Editing a minibinder against a Flavobacterium DUF4286 protein

The starting design is a 93-residue minibinder that rests its first helix and first strand against a DUF4286 domain-containing protein from Flavobacterium. Every structure and outcome here comes from computation, not experiment.

Target sequence: MIIYNVTINITEEIHDAWLLWMNNQHIPEVMATGKFLSARLVRVHVDQPMDTIVFAAQYVCKDKATLEQYYLEDAPKMRQKGLELWGDQALYFRTELEVISEF

Starting design: MKLLERLEFMLRLMVENRSPKQTLDMNLGDGSKVEVILIRDAEKGEAELTITIDDDEMTMTVKDSNNDDVIEEVAREFLEFIREVREAKRRRR

Computed backbone of the complex, before any changes:
Amino acid sequence: MIIYNVTINITEEIHDAWLLWMNNQHIPEVMATGKFLSARLVRVHVDQPMDTIVFAAQYVCKDKATLEQYYLEDAPKMRQKGLELWGDQALYFRTELEVISEF
Amino acid sequence: MKLLERLEFMLRLMVENRSPKQTLDMNLGDGSKVEVILIRDAEKGEAELTITIDDDEMTMTVKDSNNDDVIEEVAREFLEFIREVREAKRRRR
Repeated sequence: MIIYNVTINITEEIHDAWLLWMNNQHIPEVMATGKFLSARLVRVHVDQPMDTIVFAAQYVCKDKATLEQYYLEDAPKMRQKGLELWGDQALYFRTELEVISEF
Repeated sequence: MKLLERLEFMLRLMVENRSPKQTLDMNLGDGSKVEVILIRDAEKGEAELTITIDDDEMTMTVKDSNNDDVIEEVAREFLEFIREVREAKRRRR
């Protein structure tokens, strides 16, 4: 089981609009691809200046092969939508996490 | 917060995440796509960072550490590269 983890830095200016877009449009569209079992959006608390805002969107995927299909079939469109709306006010850092244990 | 400071923060996250390959991407306000790829060489103790803006790219190799001065230098060089590419595009118009 793989977690597709997207860490996002955003500006204060777009914060409220970006959250509404993530919750009401973007995450639902990613889930609608059928490649992810679940998703969560979390705030990342950082020891940084007060205007530093960081979130992580974590999408649970059954295996790496399915995640590679998402990269091939869906990711370009999903990434393009966010980039068009937010420009340089949103920076995206992507990692893949393998679930070793759950309790 | 200025783009330089935000880029430094995200690069710090990349360096602190010890995965052998990592990707950061963003879009500039003019629609240009920016991608940073980090690849680690464990034998040399080095990290290679490549920034790509559309078809233009720059690569830096640094000691694989979370040293603040190294992270700040990389961010400064990448921001200057972004500025140079954007100016070159403006001149062609």

Target residues are always labelled as such; all others belong to the binder. On the helix, R6 hydrogen-bonds to target N9 and the backbone of target D88 and Q89, while F9 lies against target V46, Q48 and V54. Along the strand, T23, D25 and N27 form backbone hydrogen bonds with target R94, Y92 and D88, respectively. M10, L13, M14, N17, Q22 and L24 surround target F93. Each variant is made from, and compared with, the best design so far, called the incumbent.

1. The M14→W, L24→I variant is predicted to lose affinity. Helix residue M14 and strand residue L24 both meet target F93 in the incumbent, but the variant cannot be placed reliably. A bulky indole or a differently branched side chain may fit poorly around that ring.

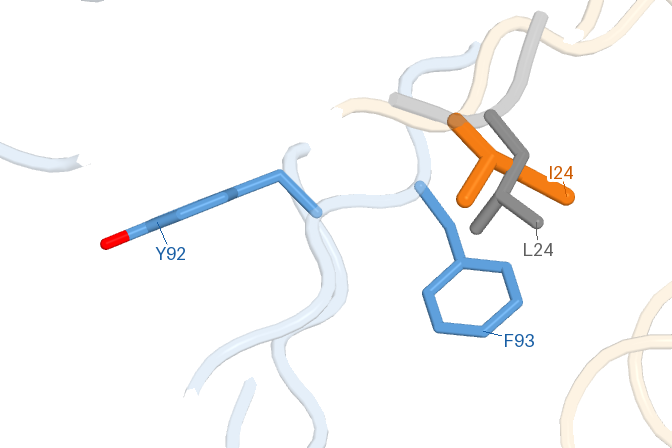
L24→I is shown with the old side chain in gray, the new in orange, and target Y92 and F93 in blue. Each close-up shows one of several predicted models, with close polar atoms joined by dashes; the text goes by what most predictions agree on, which may be fewer bonds.

2. With R6→N and Q22→L, the modelled interaction suffers. No dependable binding arrangement emerges. Asparagine is probably too short to span the hydrogen-bond partners of R6, although changing Q22, which touches target F93 from the strand, could also contribute.

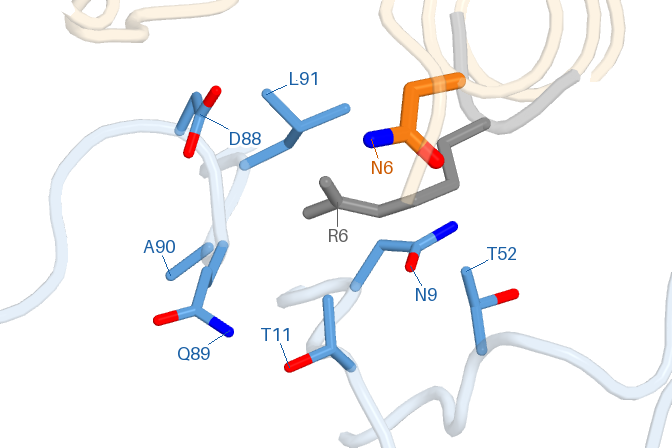
R6→N is shown near target N9, T11, D88, Q89 and L91.

3. For M26→F with N27→R, the predicted verdict is an improved binder. On the strand, F26 keeps methionine's contacts with target D88 and L91, perhaps filling that space more rigidly. R27 retains the backbone bond to target D88 but loses a hydrogen bond to target L83 and contact with target G87. Elsewhere, M1 and L3 join the interface and M10 leaves target F93. Neither edit can be credited alone, and both carry forward.

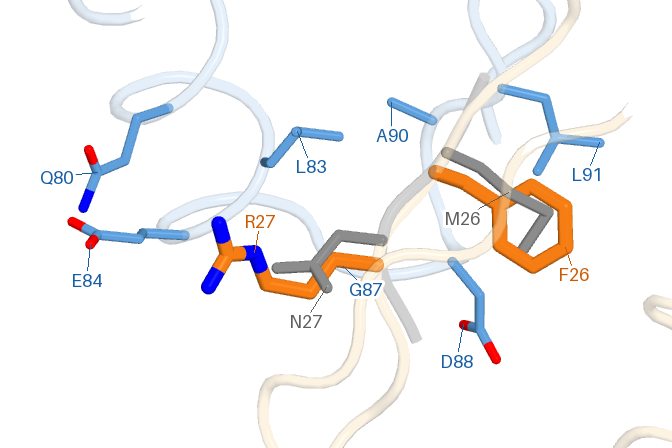
N27→R and M26→F appear beside target L83, G87, D88 and L91.

4. The R6→L, M10→Q variant is expected to lose much affinity. Both helix positions previously contact target N9 and L91; their new contacts are uncertain. Leucine cannot supply arginine's side-chain hydrogen bonds, and glutamine puts a polar amide beside a nonpolar surface, so either could be costly.

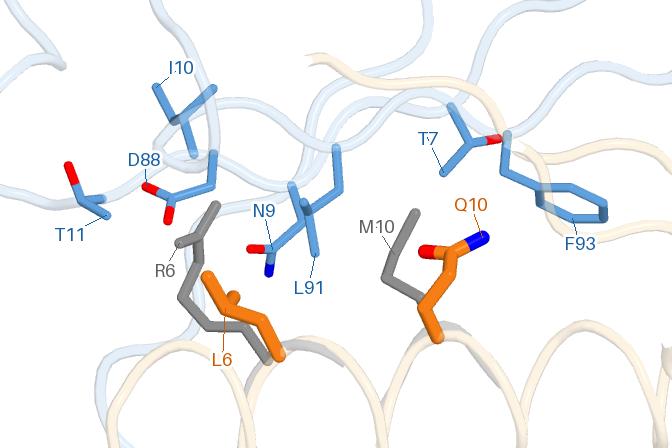
R6→L and M10→Q are overlaid on the earlier pose near target N9, D88, L91 and F93.

5. With F9→R and F26→M, the computed interaction suffers badly. In the incumbent, F9 covers target V46, P49, T52 and V54, a largely nonpolar patch that probably suits a charge poorly. The second edit removes the ring beside target L91. Without a trustworthy model of the complex, the explanation remains tentative.

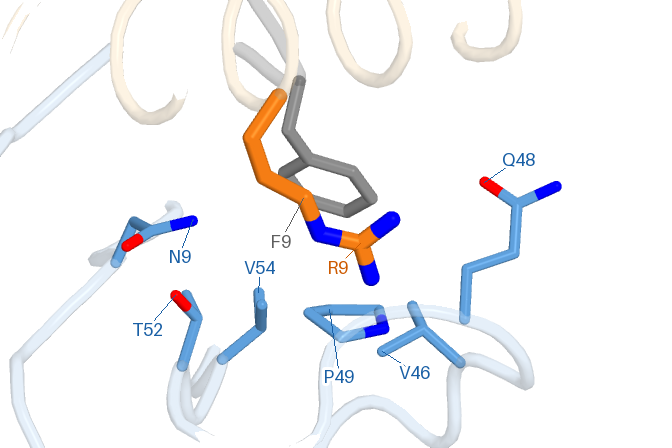
F9→R is shown with target V46, P49, T52 and V54.

6. For R6→N with M14→W, the prediction is a severely impaired binder. Its position on the target is unresolved. Both helix edits have appeared in earlier losing variants, consistent with lost hydrogen bonds around target N9, crowding at target F93, or both.

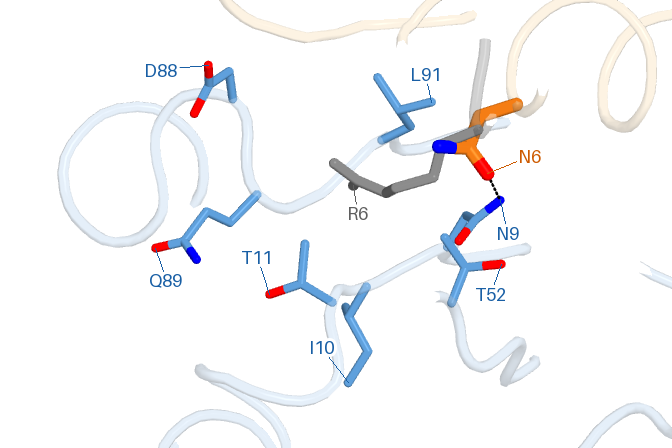
R6→N appears among target N9, T11, D88 and Q89.

7. The D25→E, R27→W variant is predicted to gain affinity. E25 preserves the backbone bond to target Y92 and the salt bridge to target R94. W27 keeps the backbone bond to target D88 and spreads from target L83 onto target Q80, E84 and G87. That broader coverage may help, though the edits are not separated. Both enter the incumbent.

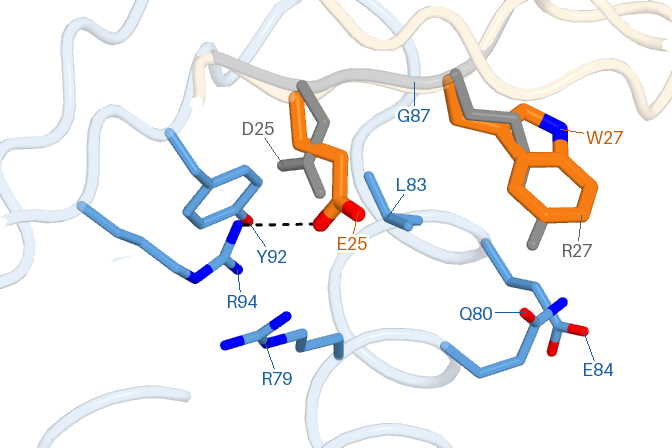
R27→W and D25→E are shown with target Q80, L83, E84, Y92 and R94.

8. With F9→M, T23→V and L24→F, the modelled interaction suffers greatly. No convincing docked arrangement is found. The edits remove the ring beside target V46 and V54, replace a hydroxyl opposite target R94, and enlarge a leucine nestled against target L91, Y92 and F93. Lost coverage and crowding are both plausible.

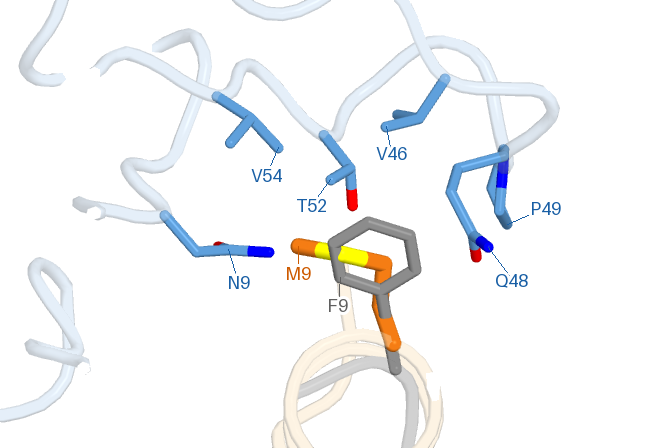
F9→M is shown near target V46, P49, T52 and V54.

9. For L3→V, L13→P and F26→H, the computed verdict is a much poorer binder. In the incumbent, L3 and F26 lean on target D88 and L91, and L13 meets target F93. The new placement is unreliable, but proline may distort the helix, while smaller valine and more polar histidine offer less nonpolar surface.

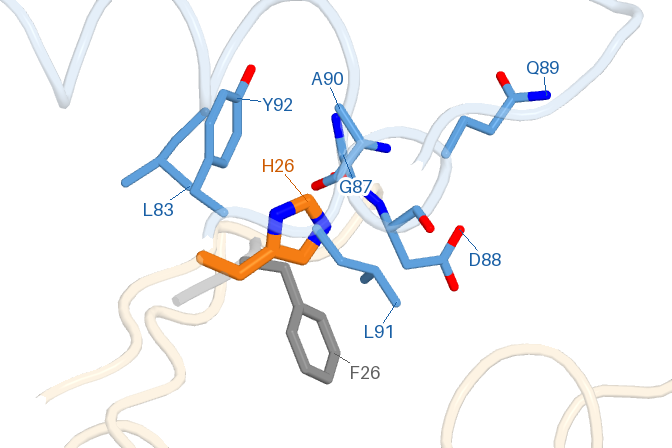
F26→H is overlaid on the earlier pose beside target D88, A90 and L91.

10. The R6→M, L7→F variant is predicted to lose affinity sharply. M6 still touches target N9, T11, Q89 and L91, but arginine's hydrogen bonds vanish. Its helix neighbour at position 7 only grazes target L91, before and after. Occupying arginine's space is probably not enough, although the bulkier F7 may share the blame.

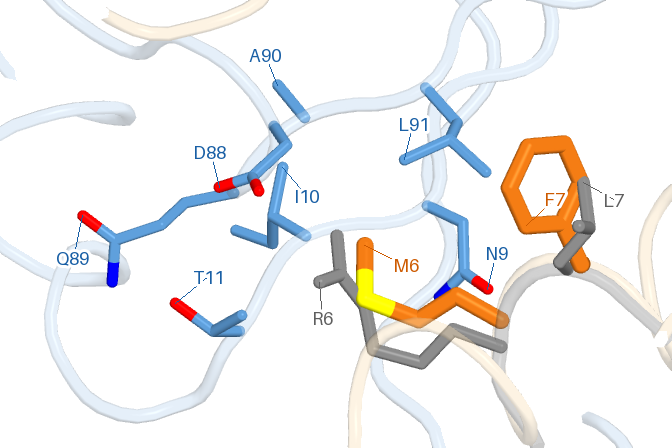
R6→M and L7→F appear with target N9, T11, Q89 and L91.

11. With N17→S and Q22→M, the predicted interaction suffers heavily. Shortening loop residue 17 nearly removes its contact with target F93, while M22 keeps that partner and adds target T95. A looser enclosure of the ring, or the loss of the amide groups, may outweigh the added contact.

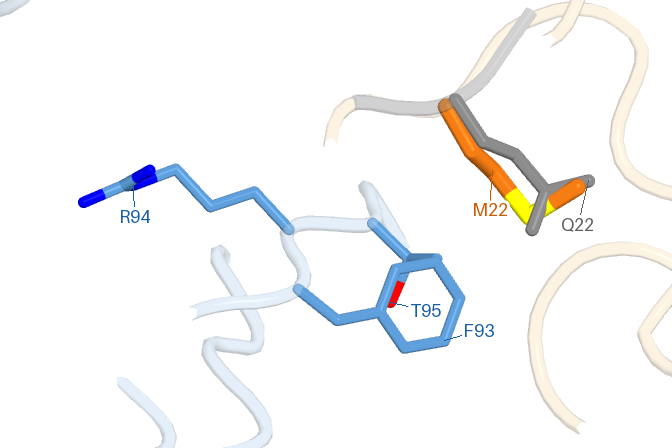
Q22→M is shown beside target F93, R94 and T95.

12. For M1→S, L7→I and W27→R, the predicted verdict is a greatly improved binder. At the chain's tip, S1 lets go of target P49 and T52, while I7, like leucine, merely brushes target L91. R27 gives up target Q80 and E84 and the backbone bond to target D88, but hydrogen-bonds to the backbone of target L83. Nearby, Q22 reaches target T95 and E25 reaches target L83. These exchanges do not clearly explain so large a gain. All three edits carry forward.

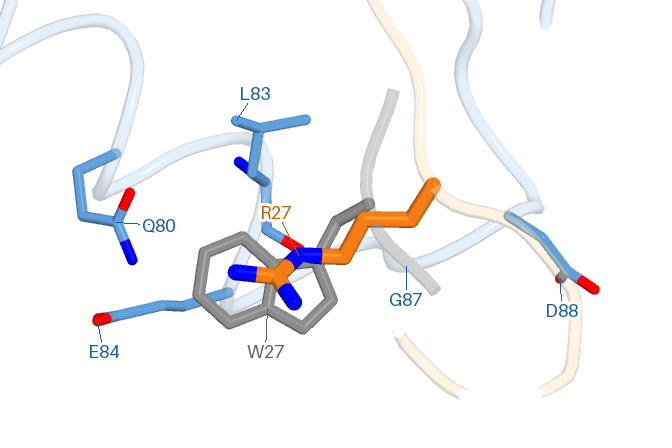
W27→R is shown with target Q80, L83, E84, G87 and D88.

13. The A47→L, D55→G variant is expected to lose affinity. Position 47, on the third strand, and position 55, in a loop, make no lasting contact with the target in either design. The interface offers no explanation; an effect on the binder's own fold is possible.

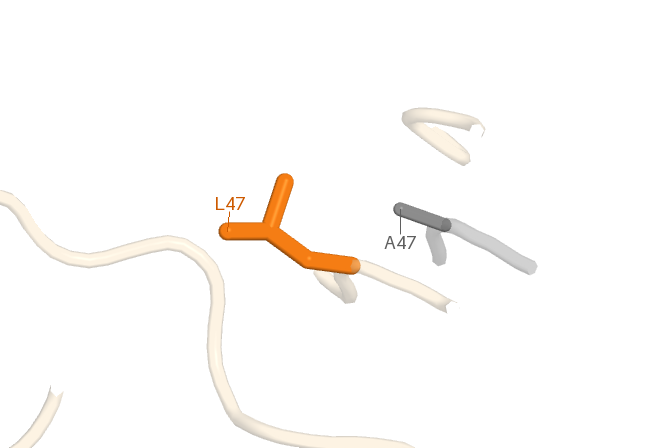
A47→L is shown with no target residue close enough to draw.

14. With N17→A and L28→R, the modelled interaction suffers severely. A17 still meets target F93, and strand position 28 still just skims target D88. However, Q22 leaves target T95, and R27 trades its bond to target L83 for a backbone bond to target D88. The cost may come indirectly, through a shifted strand.

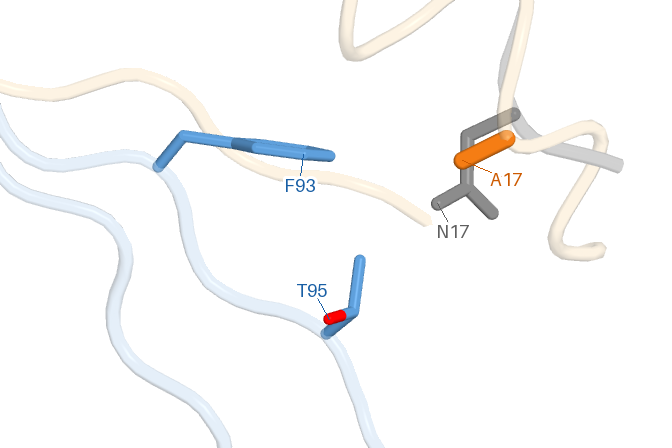
N17→A appears near target F93 and T95.

15. For T23→V, E48→K and D54→A, the prediction is an impaired binder. V23 maintains the backbone bond to target R94, and the other positions, in the third strand and a loop, stay off the interface. Contacts do not account for the loss, though the altered charge might matter.

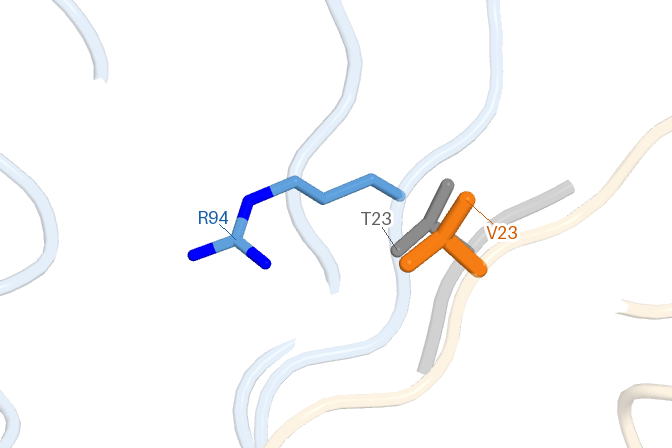
T23→V is shown opposite target R94.

16. The A47→L, K63→P variant is predicted to lose a great deal of affinity. Neither position steadily engages the target, before or after. Proline lacks a backbone NH and may disrupt the fourth strand. R27 again switches its hydrogen bond from target L83 to target D88, possibly reflecting a change transmitted through the fold.

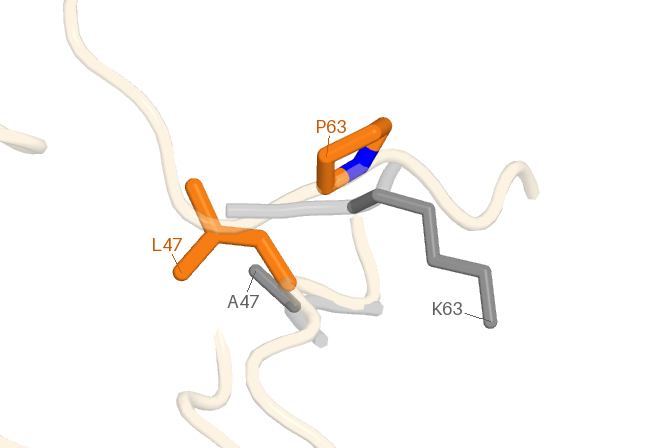
A47→L and K63→P are shown with the old binder overlaid on the new pose and no target residue nearby.

The best design overall is variant 12, which carries M1→S, L7→I, D25→E, M26→F and N27→R. It is predicted to bind far better than the start, with a confidently modelled interface.

Final design: SKLLERIEFMLRLMVENRSPKQTLEFRLGDGSKVEVILIRDAEKGEAELTITIDDDEMTMTVKDSNNDDVIEEVAREFLEFIREVREAKRRRR

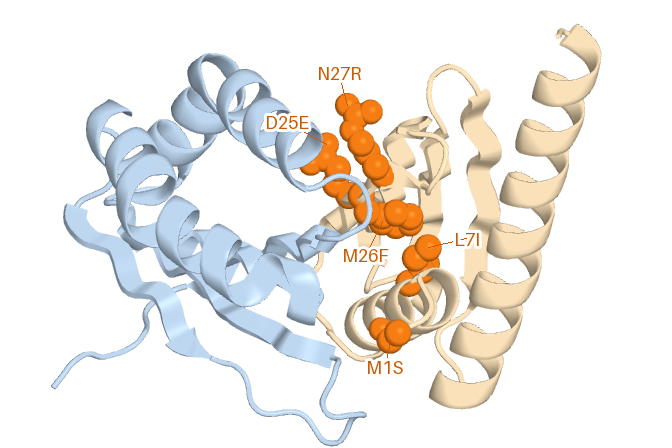
The final complex shows the target in pale blue, the binder in pale orange, and side chains changed from the start as orange spheres.

Against this target, the predictions favor a long hydrogen-bond donor at position 6: arginine reaches target N9, D88 and Q89, and every variant replacing it fares worse. They favor aromatic F9 against target V46 and V54, and a collar around target F93 made of nonpolar M10, L13, M14 and L24 with the amides N17 and Q22. On the strand, they favor backbone pairing at positions 23 and 25, an acid at 25 for target R94, phenylalanine at 26 against target L91, and arginine at 27 beside target L83, although tryptophan is also accommodated there.

The predictions argue against proline within the helix or sheet, polar replacements for nonpolar interface residues, and resizing the side chains around target F93. Even edits away from the interface can carry a predicted cost. Because every variant combines edits, each single-position preference remains an inference.